A phenylalanine juts from a helix in the BRCT domain of bovine PAX-interacting protein 1, and the starting nanobody gathers a cluster of side chains around its ring.

The target sequence: ESCQIFFGITACLSQVSPEDRSALWAMLTFHGGGCQLNLNRKCTHLVVPEPKGEKYECALRRASIKIVTPDWVLDCISEKTRKDEALYHP

The starting nanobody: QLQLVESGGGLVQAGGSMRLSCAASGSIDDSIMGWHRQAPGKQRELVAAIHDGETKYDDSVKGRFTISRDNTKNTVYLQMNSLKVEDTAVYYCARFRVARGRLEAYWGQGTQVTVSS

Predicted structure:
Amino acid sequence: ESCQIFFGITACLSQVSPEDRSALWAMLTFHGGGCQLNLNRKCTHLVVPEPKGEKYECALRRASIKIVTPDWVLDCISEKTRKDEALYHP
Amino acid sequence: QLQLVESGGGLVQAGGSMRLSCAASGSIDDSIMGWHRQAPGKQRELVAAIHDGETKYDDSVKGRFTISRDNTKNTVYLQMNSLKVEDTAVYYCARFRVARGRLEAYWGQGTQVTVSS
């Protein structure tokens, strides 16, 4: 059974290098998730390393979006389970 | 340290075919492997990726490009058919995995693909 850790998740990536964006995209999509650059109503998560920037401020105003650092993605994969997003707020 | 060496690039006419290879200096068994490309003035973008036999493709190349890998040779391939001028770019091989909570990402130096009309 393939790990579907990120099933139902659509992540928007912000403030990551092009190389890190590619890696995070691959990790999310091969584990059941979606990934995009735009923050819109389809997004369930914002992945952002620092608590600043336009996307971050927008996500703070939307209770429907969970905000996490990239470490959330990495730890979920390492531990093969979806970690509590509240532990990964930037 | 793991090295990735791309080969197979060059000049090809539109409509033609080309196969890229990416040889790794060590095992790639436990990795997401991929091909990315960067055209002049553009950001590097994903072309194709493979993990545990599953493949994923950017919409712009779906049906034309095929990624494959041979773990016994630690090599990843990109078969490119029906090439278009817009496929012109430097193509990079990449390896991603997570080990002990850390991202391990390796990139090759790239190989130029030029598609002429």

Residues are numbered sequentially along each chain, not by an antibody scheme. Every structure here is predicted, and every effect comes from comparing computed interfaces rather than from measurement.

That ring is the target's Phe30, met by the nanobody's CDR1 and CDR2 loops. CDR3 covers the target's Ala23 and Met27 and reaches Leu74, Ile77 and Ser78 on another helix, while framework residues lie against Glu19, Ser22 and Trp25.

The first step mutates phenylalanine 96 to glutamine in CDR3, where the ring rests on the target's Ser22 and Ala23. This is predicted to diminish binding sharply, and the starting design stays. The variant has no reliable pose, but a flexible, polar amide is probably a poor cover for those small residues.

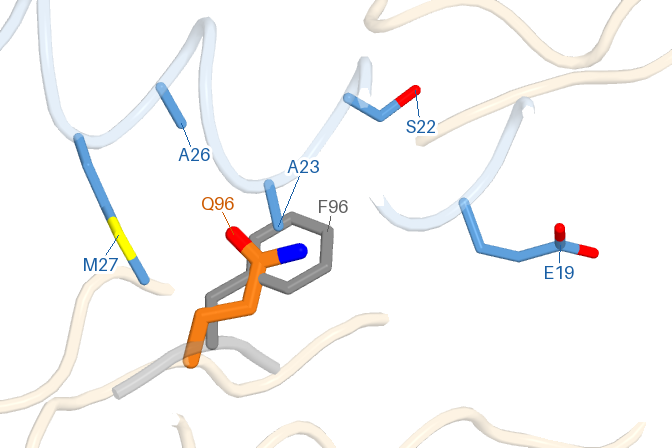
Phenylalanine 96 to glutamine near Ser22, Ala23 and Ala26, with the old side chain gray, the new one orange and target residues blue. The close-ups each come from a single predicted structure, whose polar contacts are dashed; the text goes by what most predictions agree on, which may be fewer bonds.

Next door, the mutation is arginine 97 to tyrosine, at a residue that only grazes the target's Met27. The variant is expected to be a weaker binder and is dropped. Its placement is uncertain, and so faint an original contact doesn't explain the loss.

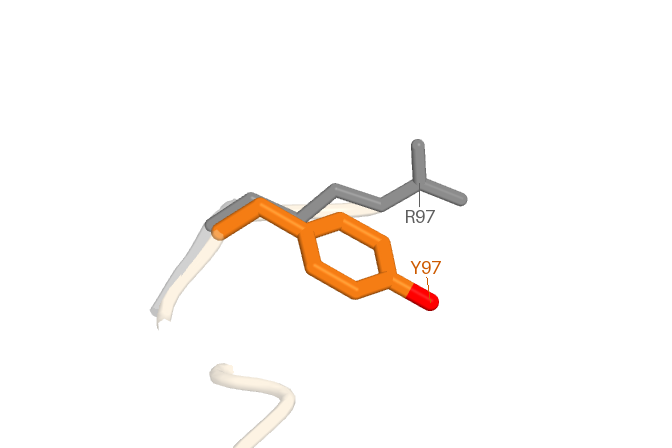
Arginine 97 to tyrosine, with no target residue close enough to draw.

Further along CDR3 comes alanine 99 to serine. The alanine makes no lasting contact with the target. The mutation is predicted to boost binding, giving a new best design so far. Serine makes no lasting contact either, so the interface offers no explanation; a hydroxyl may simply suit an exposed loop.

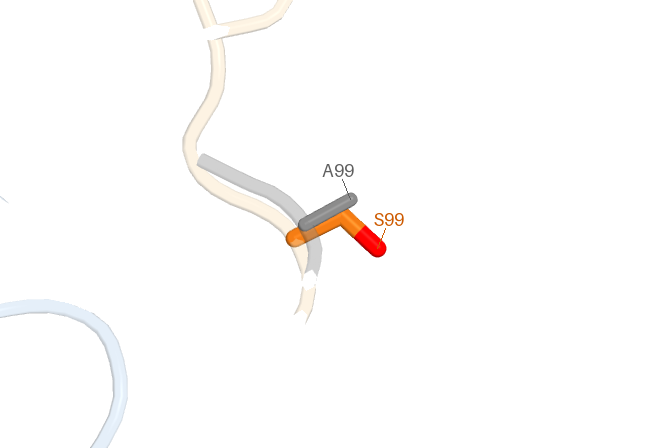
Alanine 99 to serine, with no target residue within drawing range.

With Ser99 carried forward, the next step changes isoleucine 50 to phenylalanine, at a CDR2 position that just brushes the target's Phe30. It is predicted to destabilize the complex and is not kept. The new ring engages no better, while the nanobody's Lys56 loses the target's Thr29 and its Val98 loses Met27. The extra bulk may shift how the loops sit.

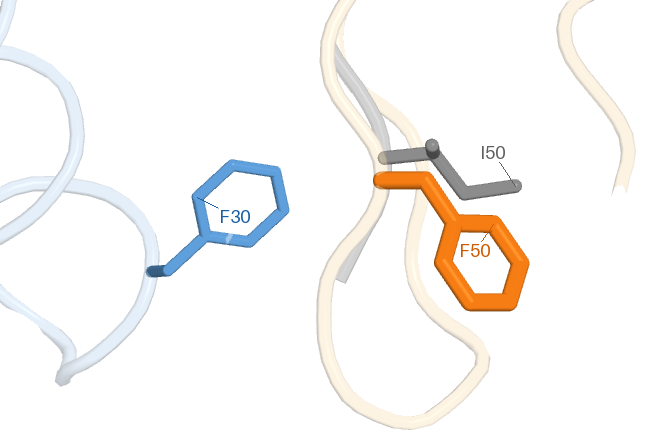
Isoleucine 50 to phenylalanine beside the target's Phe30.

Two mutations then arrive together: isoleucine 32 to tryptophan in CDR1 and phenylalanine 96 to lysine. The isoleucine lies against the target's Ala26, Met27 and Phe30, and the phenylalanine against Ser22, Ala23 and Ala26. A much weaker binder is expected, and the pair is discarded. With no dependable pose, crowding by tryptophan and burial of lysine's charge are both plausible causes.

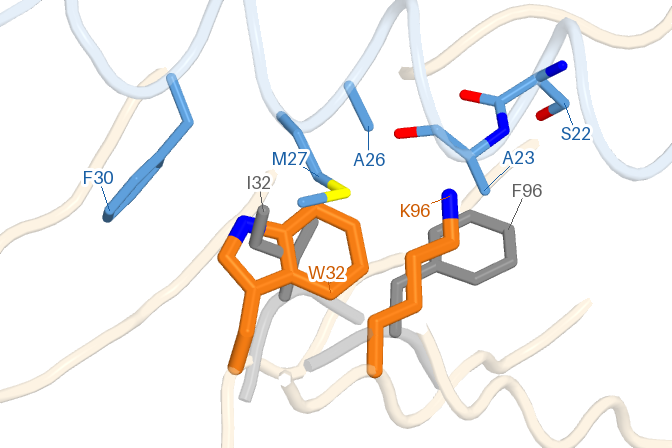
Isoleucine 32 to tryptophan and phenylalanine 96 to lysine, near the target's Ala23, Ala26 and Phe30.

In CDR2, alanine 49 to tyrosine and glutamate 54 to methionine replace residues that both touch the target's Phe30. Together they are predicted to destabilize the complex severely, so neither stays. The variant cannot be placed with confidence. Tyrosine may not fit where a methyl group did, though its effect isn't separated from methionine's.

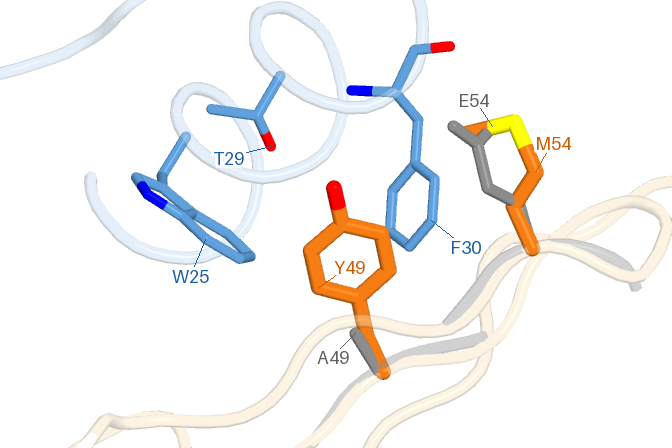
Alanine 49 to tyrosine and glutamate 54 to methionine, laid onto the earlier pose beside the target's Trp25, Thr29 and Phe30.

Another CDR2 pair, histidine 51 to glutamate and glutamate 54 to arginine, also alters residues leaning on the target's Phe30. Predicted binding falls steeply, and the best design so far stands. No trustworthy pose emerges; rearranging charges around a nonpolar ring may unsettle the loop.

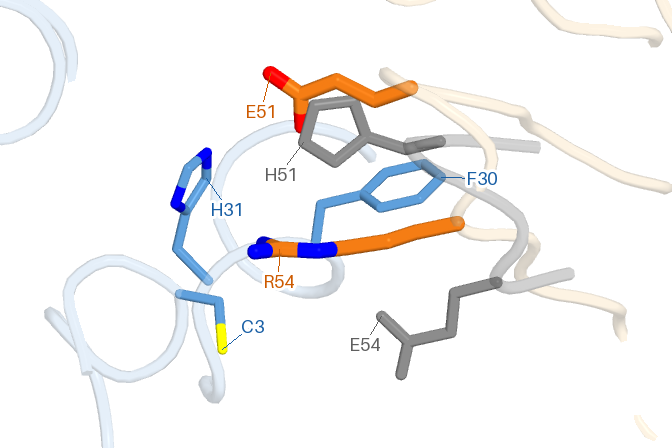
Histidine 51 to glutamate and glutamate 54 to arginine, with the target's Cys3, Phe30 and His31.

Near the end of CDR3, alanine 105 to lysine changes a residue with no consistent target contact. This is predicted to stabilize the complex, and Lys105 joins Ser99 in the best design so far. The lysine lies along the target's Glu19 and forms a salt bridge with Asp20. Its length and positive charge likely let it use an acidic patch beyond alanine's reach.

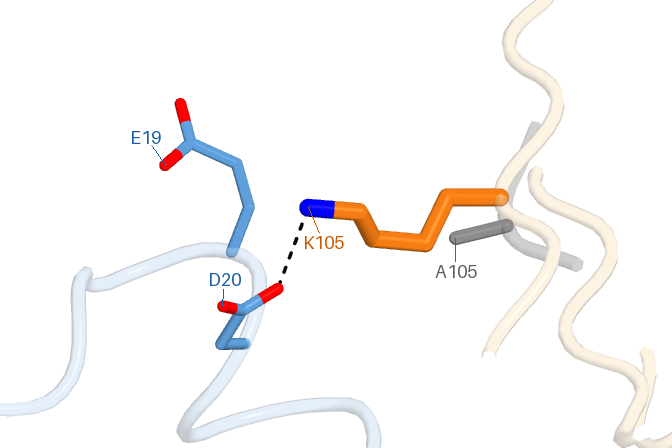
Alanine 105 to lysine beside the target's Glu19 and Asp20.

The next step combines lysine 56 to histidine in CDR2 with phenylalanine 96 to tryptophan. The lysine stretches across the target's Trp25, Thr29 and Phe30, and the phenylalanine covers Ser22 and Ala23. The result is expected to be a far weaker binder and is set aside. It has no reliable pose, and this step alone cannot say which mutation is responsible.

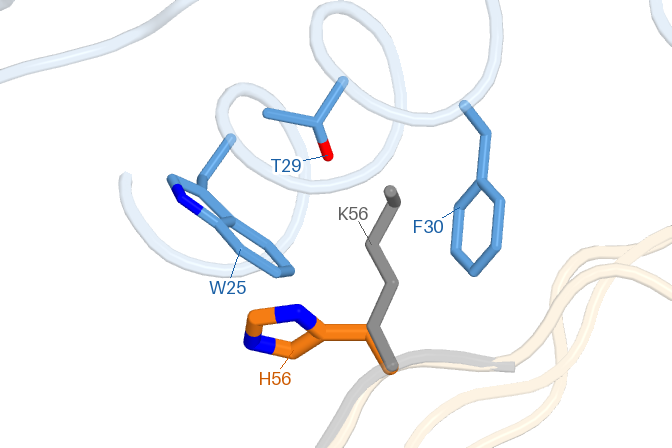
Lysine 56 to histidine, laid onto the earlier pose near the target's Trp25, Thr29 and Phe30.

Isoleucine 32 to leucine comes paired with histidine 51 to tyrosine. Both old residues touch the target's Phe30, and the isoleucine also meets Ala26 and Met27. The pair is predicted to diminish binding greatly and is dropped. Both new residues reach Phe30, but leucine loses Ala26 and Met27. The nanobody's His36 also loses its hydrogen bond to Ser22, and its Lys56 leaves Trp25. Leucine's different branching may fit the helix poorly, though tyrosine could contribute.

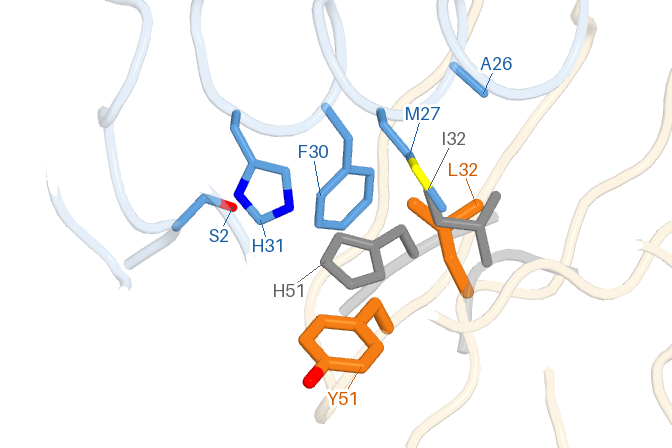
Isoleucine 32 to leucine and histidine 51 to tyrosine, near the target's Ala26, Met27, Phe30 and His31.

Lysine 56 to valine shortens the side chain spanning the target's Trp25, Thr29 and Phe30. The complex is predicted to be strongly destabilized, so lysine stays. Valine still touches both aromatic residues but misses Thr29. A stubby side chain that branches near the backbone may be the wrong shape here.

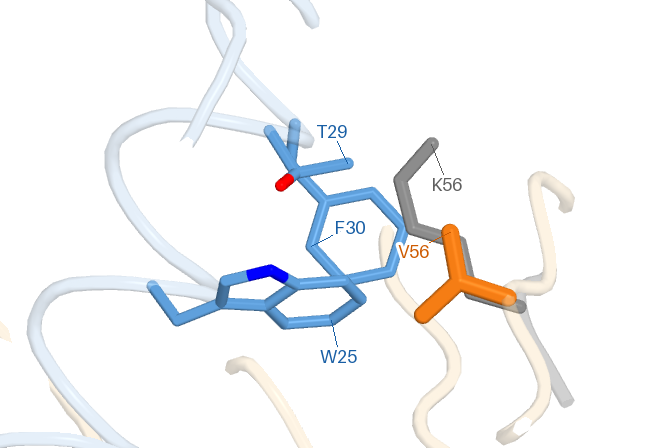
Lysine 56 to valine beside the target's Trp25, Thr29 and Phe30.

Then come glutamate 54 to aspartate and, in CDR3, glycine 101 to tryptophan. The glutamate touches the target's Phe30, and the glycine's backbone hydrogen-bonds to Ser78. A weaker binder is expected, and neither is kept. Aspartate holds on to Phe30, whereas tryptophan has no stable contact. The turn may need glycine's flexibility, although the two mutations aren't separated.

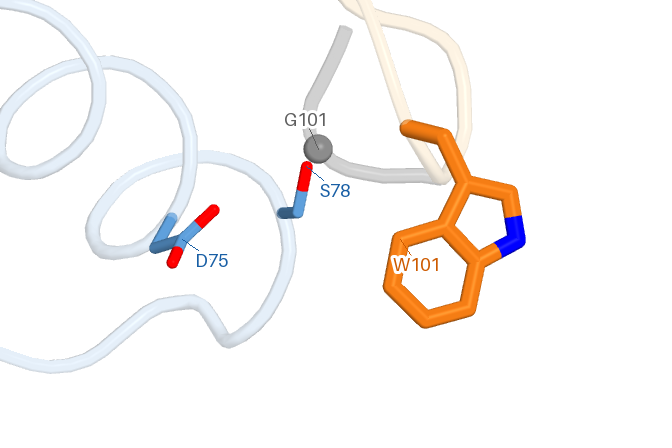
Glycine 101 to tryptophan near the target's Asp75 and Ser78.

Leucine 103 to alanine trims a CDR3 side chain nestled among the target's Ala23, Met27 and Leu74. This is predicted to diminish binding substantially, and leucine remains. Alanine reaches only Leu74, and the nanobody's Phe96 slips off Ser22. New contacts from its Gln43 to Pro18 and Arg21, and from its Arg100 backbone to Ser78, apparently cannot make up for a hydrophobic gap between the helices.

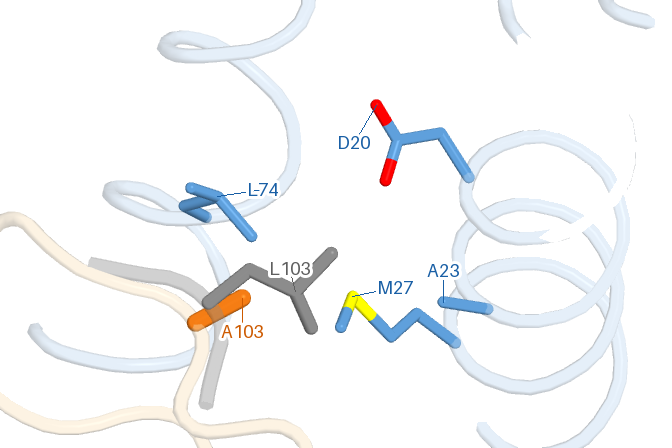
Leucine 103 to alanine among the target's Asp20, Ala23, Met27 and Leu74.

Serine 99 to valine and lysine 105 to phenylalanine revisit CDR3. The serine has no regular partner, while the lysine engages the target's Glu19 and Asp20. The variant is expected to bind much more weakly and is rejected. Valine finds no partner either, and phenylalanine rests on Glu19 and Ala23 without a salt bridge. Losing that charge pair is a likely cause, but valine may share the blame.

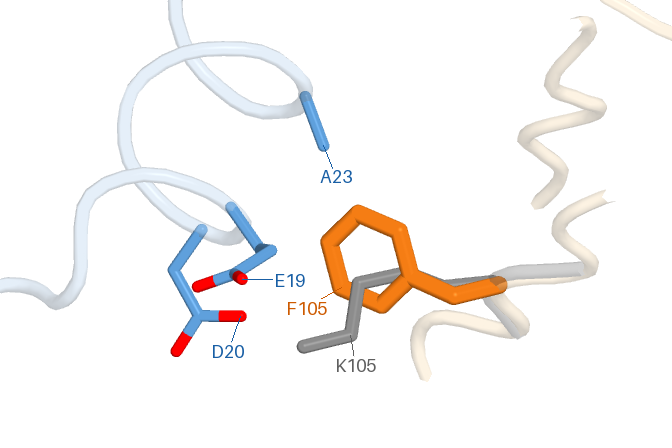
Lysine 105 to phenylalanine near the target's Glu19, Asp20 and Ala23.

Now lysine 56 to histidine appears alone, again replacing the residue across the target's Trp25, Thr29 and Phe30. Predicted binding is essentially unchanged, and the best design so far keeps lysine. Histidine retains only Trp25. Elsewhere in the nanobody, Lys105 gains the target's Ala23, His36 loses Ser22 and Leu103 loses Met27. Reaching Thr29 therefore seems dispensable, and tryptophan at 96 probably drove the earlier pair's loss.

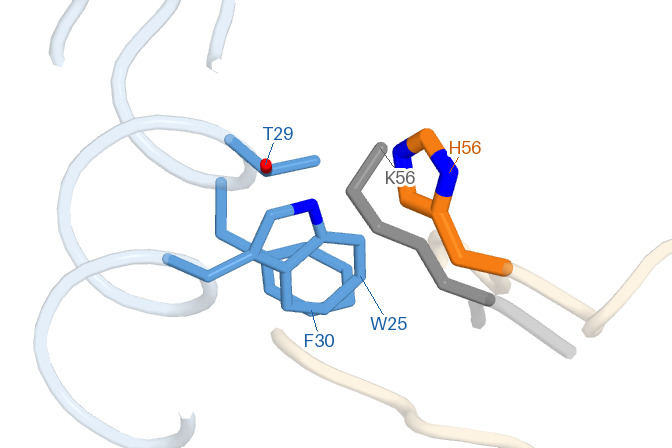
Lysine 56 to histidine beside the target's Trp25, Thr29 and Phe30.

Valine 98 to glutamine alters a CDR3 residue set against the target's Met27, Leu74 and Ile77. It is predicted to destabilize the complex and is left behind. Glutamine touches Leu74 and Ser78 instead. The nanobody's Leu103 and Lys105 settle against Asp20, but its His36 and Gly101 lose their hydrogen bonds. A polar amide probably suits this greasy patch poorly.

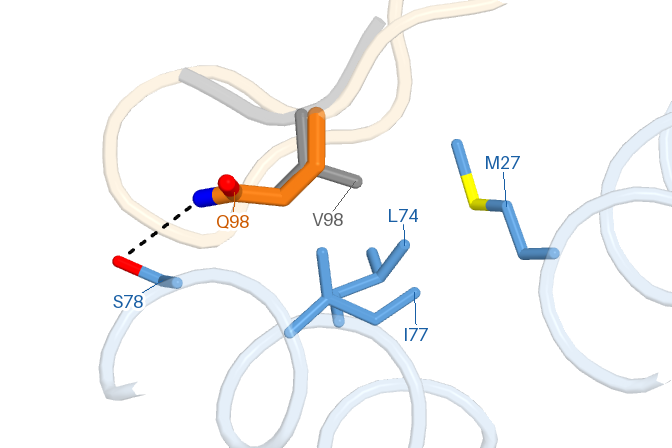
Valine 98 to glutamine among the target's Met27, Leu74, Ile77 and Ser78.

Valine 98 to isoleucine adds a carbon to the same side chain, facing the target's Met27, Leu74 and Ile77. The variant is expected to bind about as well, so valine stays. Isoleucine preserves those contacts, though the nanobody's Gly101 loses its bond to Ser78. Hydrophobic character seems to matter more than exact size.

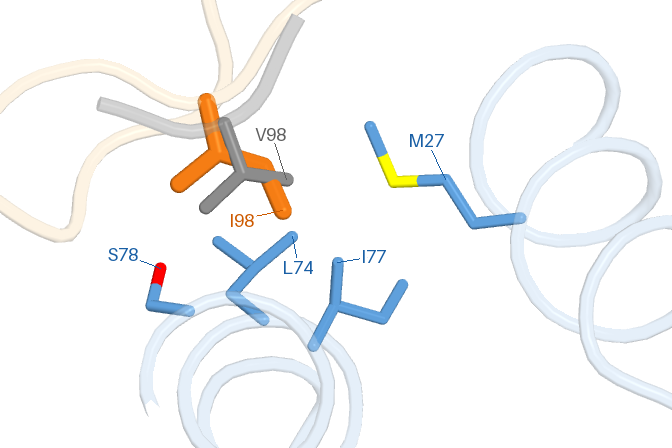
Valine 98 to isoleucine among the target's Met27, Leu74, Ile77 and Ser78.

Isoleucine 32 to valine is combined with histidine 51 to tyrosine. As before, both old residues meet the target's Phe30, with isoleucine also on Ala26 and Met27. The pair is predicted to boost binding and is kept. Valine holds Ala26 and Phe30, and tyrosine spans Phe30 and His31. The nanobody's Lys105 gains Ala23, while its His36 loses Ser22 and its Leu103 loses Met27. Only position 32 distinguishes this from the leucine pair, so valine is favored over leucine, perhaps because it branches like isoleucine. Neither mutation alone can be credited with the gain.

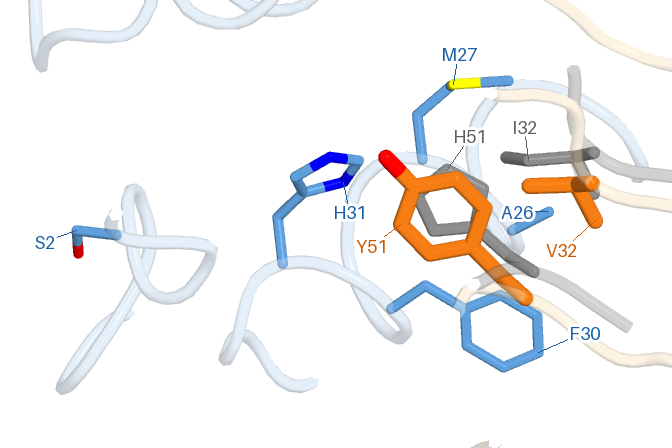
Isoleucine 32 to valine and histidine 51 to tyrosine, near the target's Ala26, Met27, Phe30 and His31.

That makes this the best design overall: QLQLVESGGGLVQAGGSMRLSCAASGSIDDSVMGWHRQAPGKQRELVAAIYDGETKYDDSVKGRFTISRDNTKNTVYLQMNSLKVEDTAVYYCARFRVSRGRLEKYWGQGTQVTVSS

It carries Val32, Tyr51, Ser99 and Lys105, has a confidently modelled interface, and is expected to be a much stronger binder than the starting nanobody.

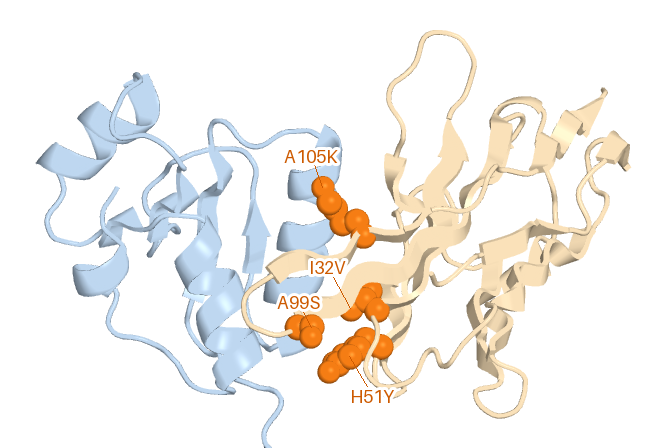
The final complex, with the target pale blue, the nanobody pale orange and the mutated side chains as orange spheres.

The predictions favor a binder that fits closely around the target's Phe30: a compact, beta-branched residue at 32 that also touches Ala26, a ring at 51 and, probably, a small residue at 49. Lysine or histidine serves at 56, against the target's Trp25. In CDR3 they favor phenylalanine at 96, aliphatic side chains at 98 and 103 for the patch around the target's Leu74, probably glycine at 101, and a long, positive side chain at 105 for the target's Asp20. Serine is preferred at 99 for reasons the contacts don't reveal.

They argue against glutamine at 96 or 98, valine at 56, alanine at 103, leucine at 32 alongside Tyr51, and new aromatic rings at 50 or 97, where the original residues scarcely meet the target.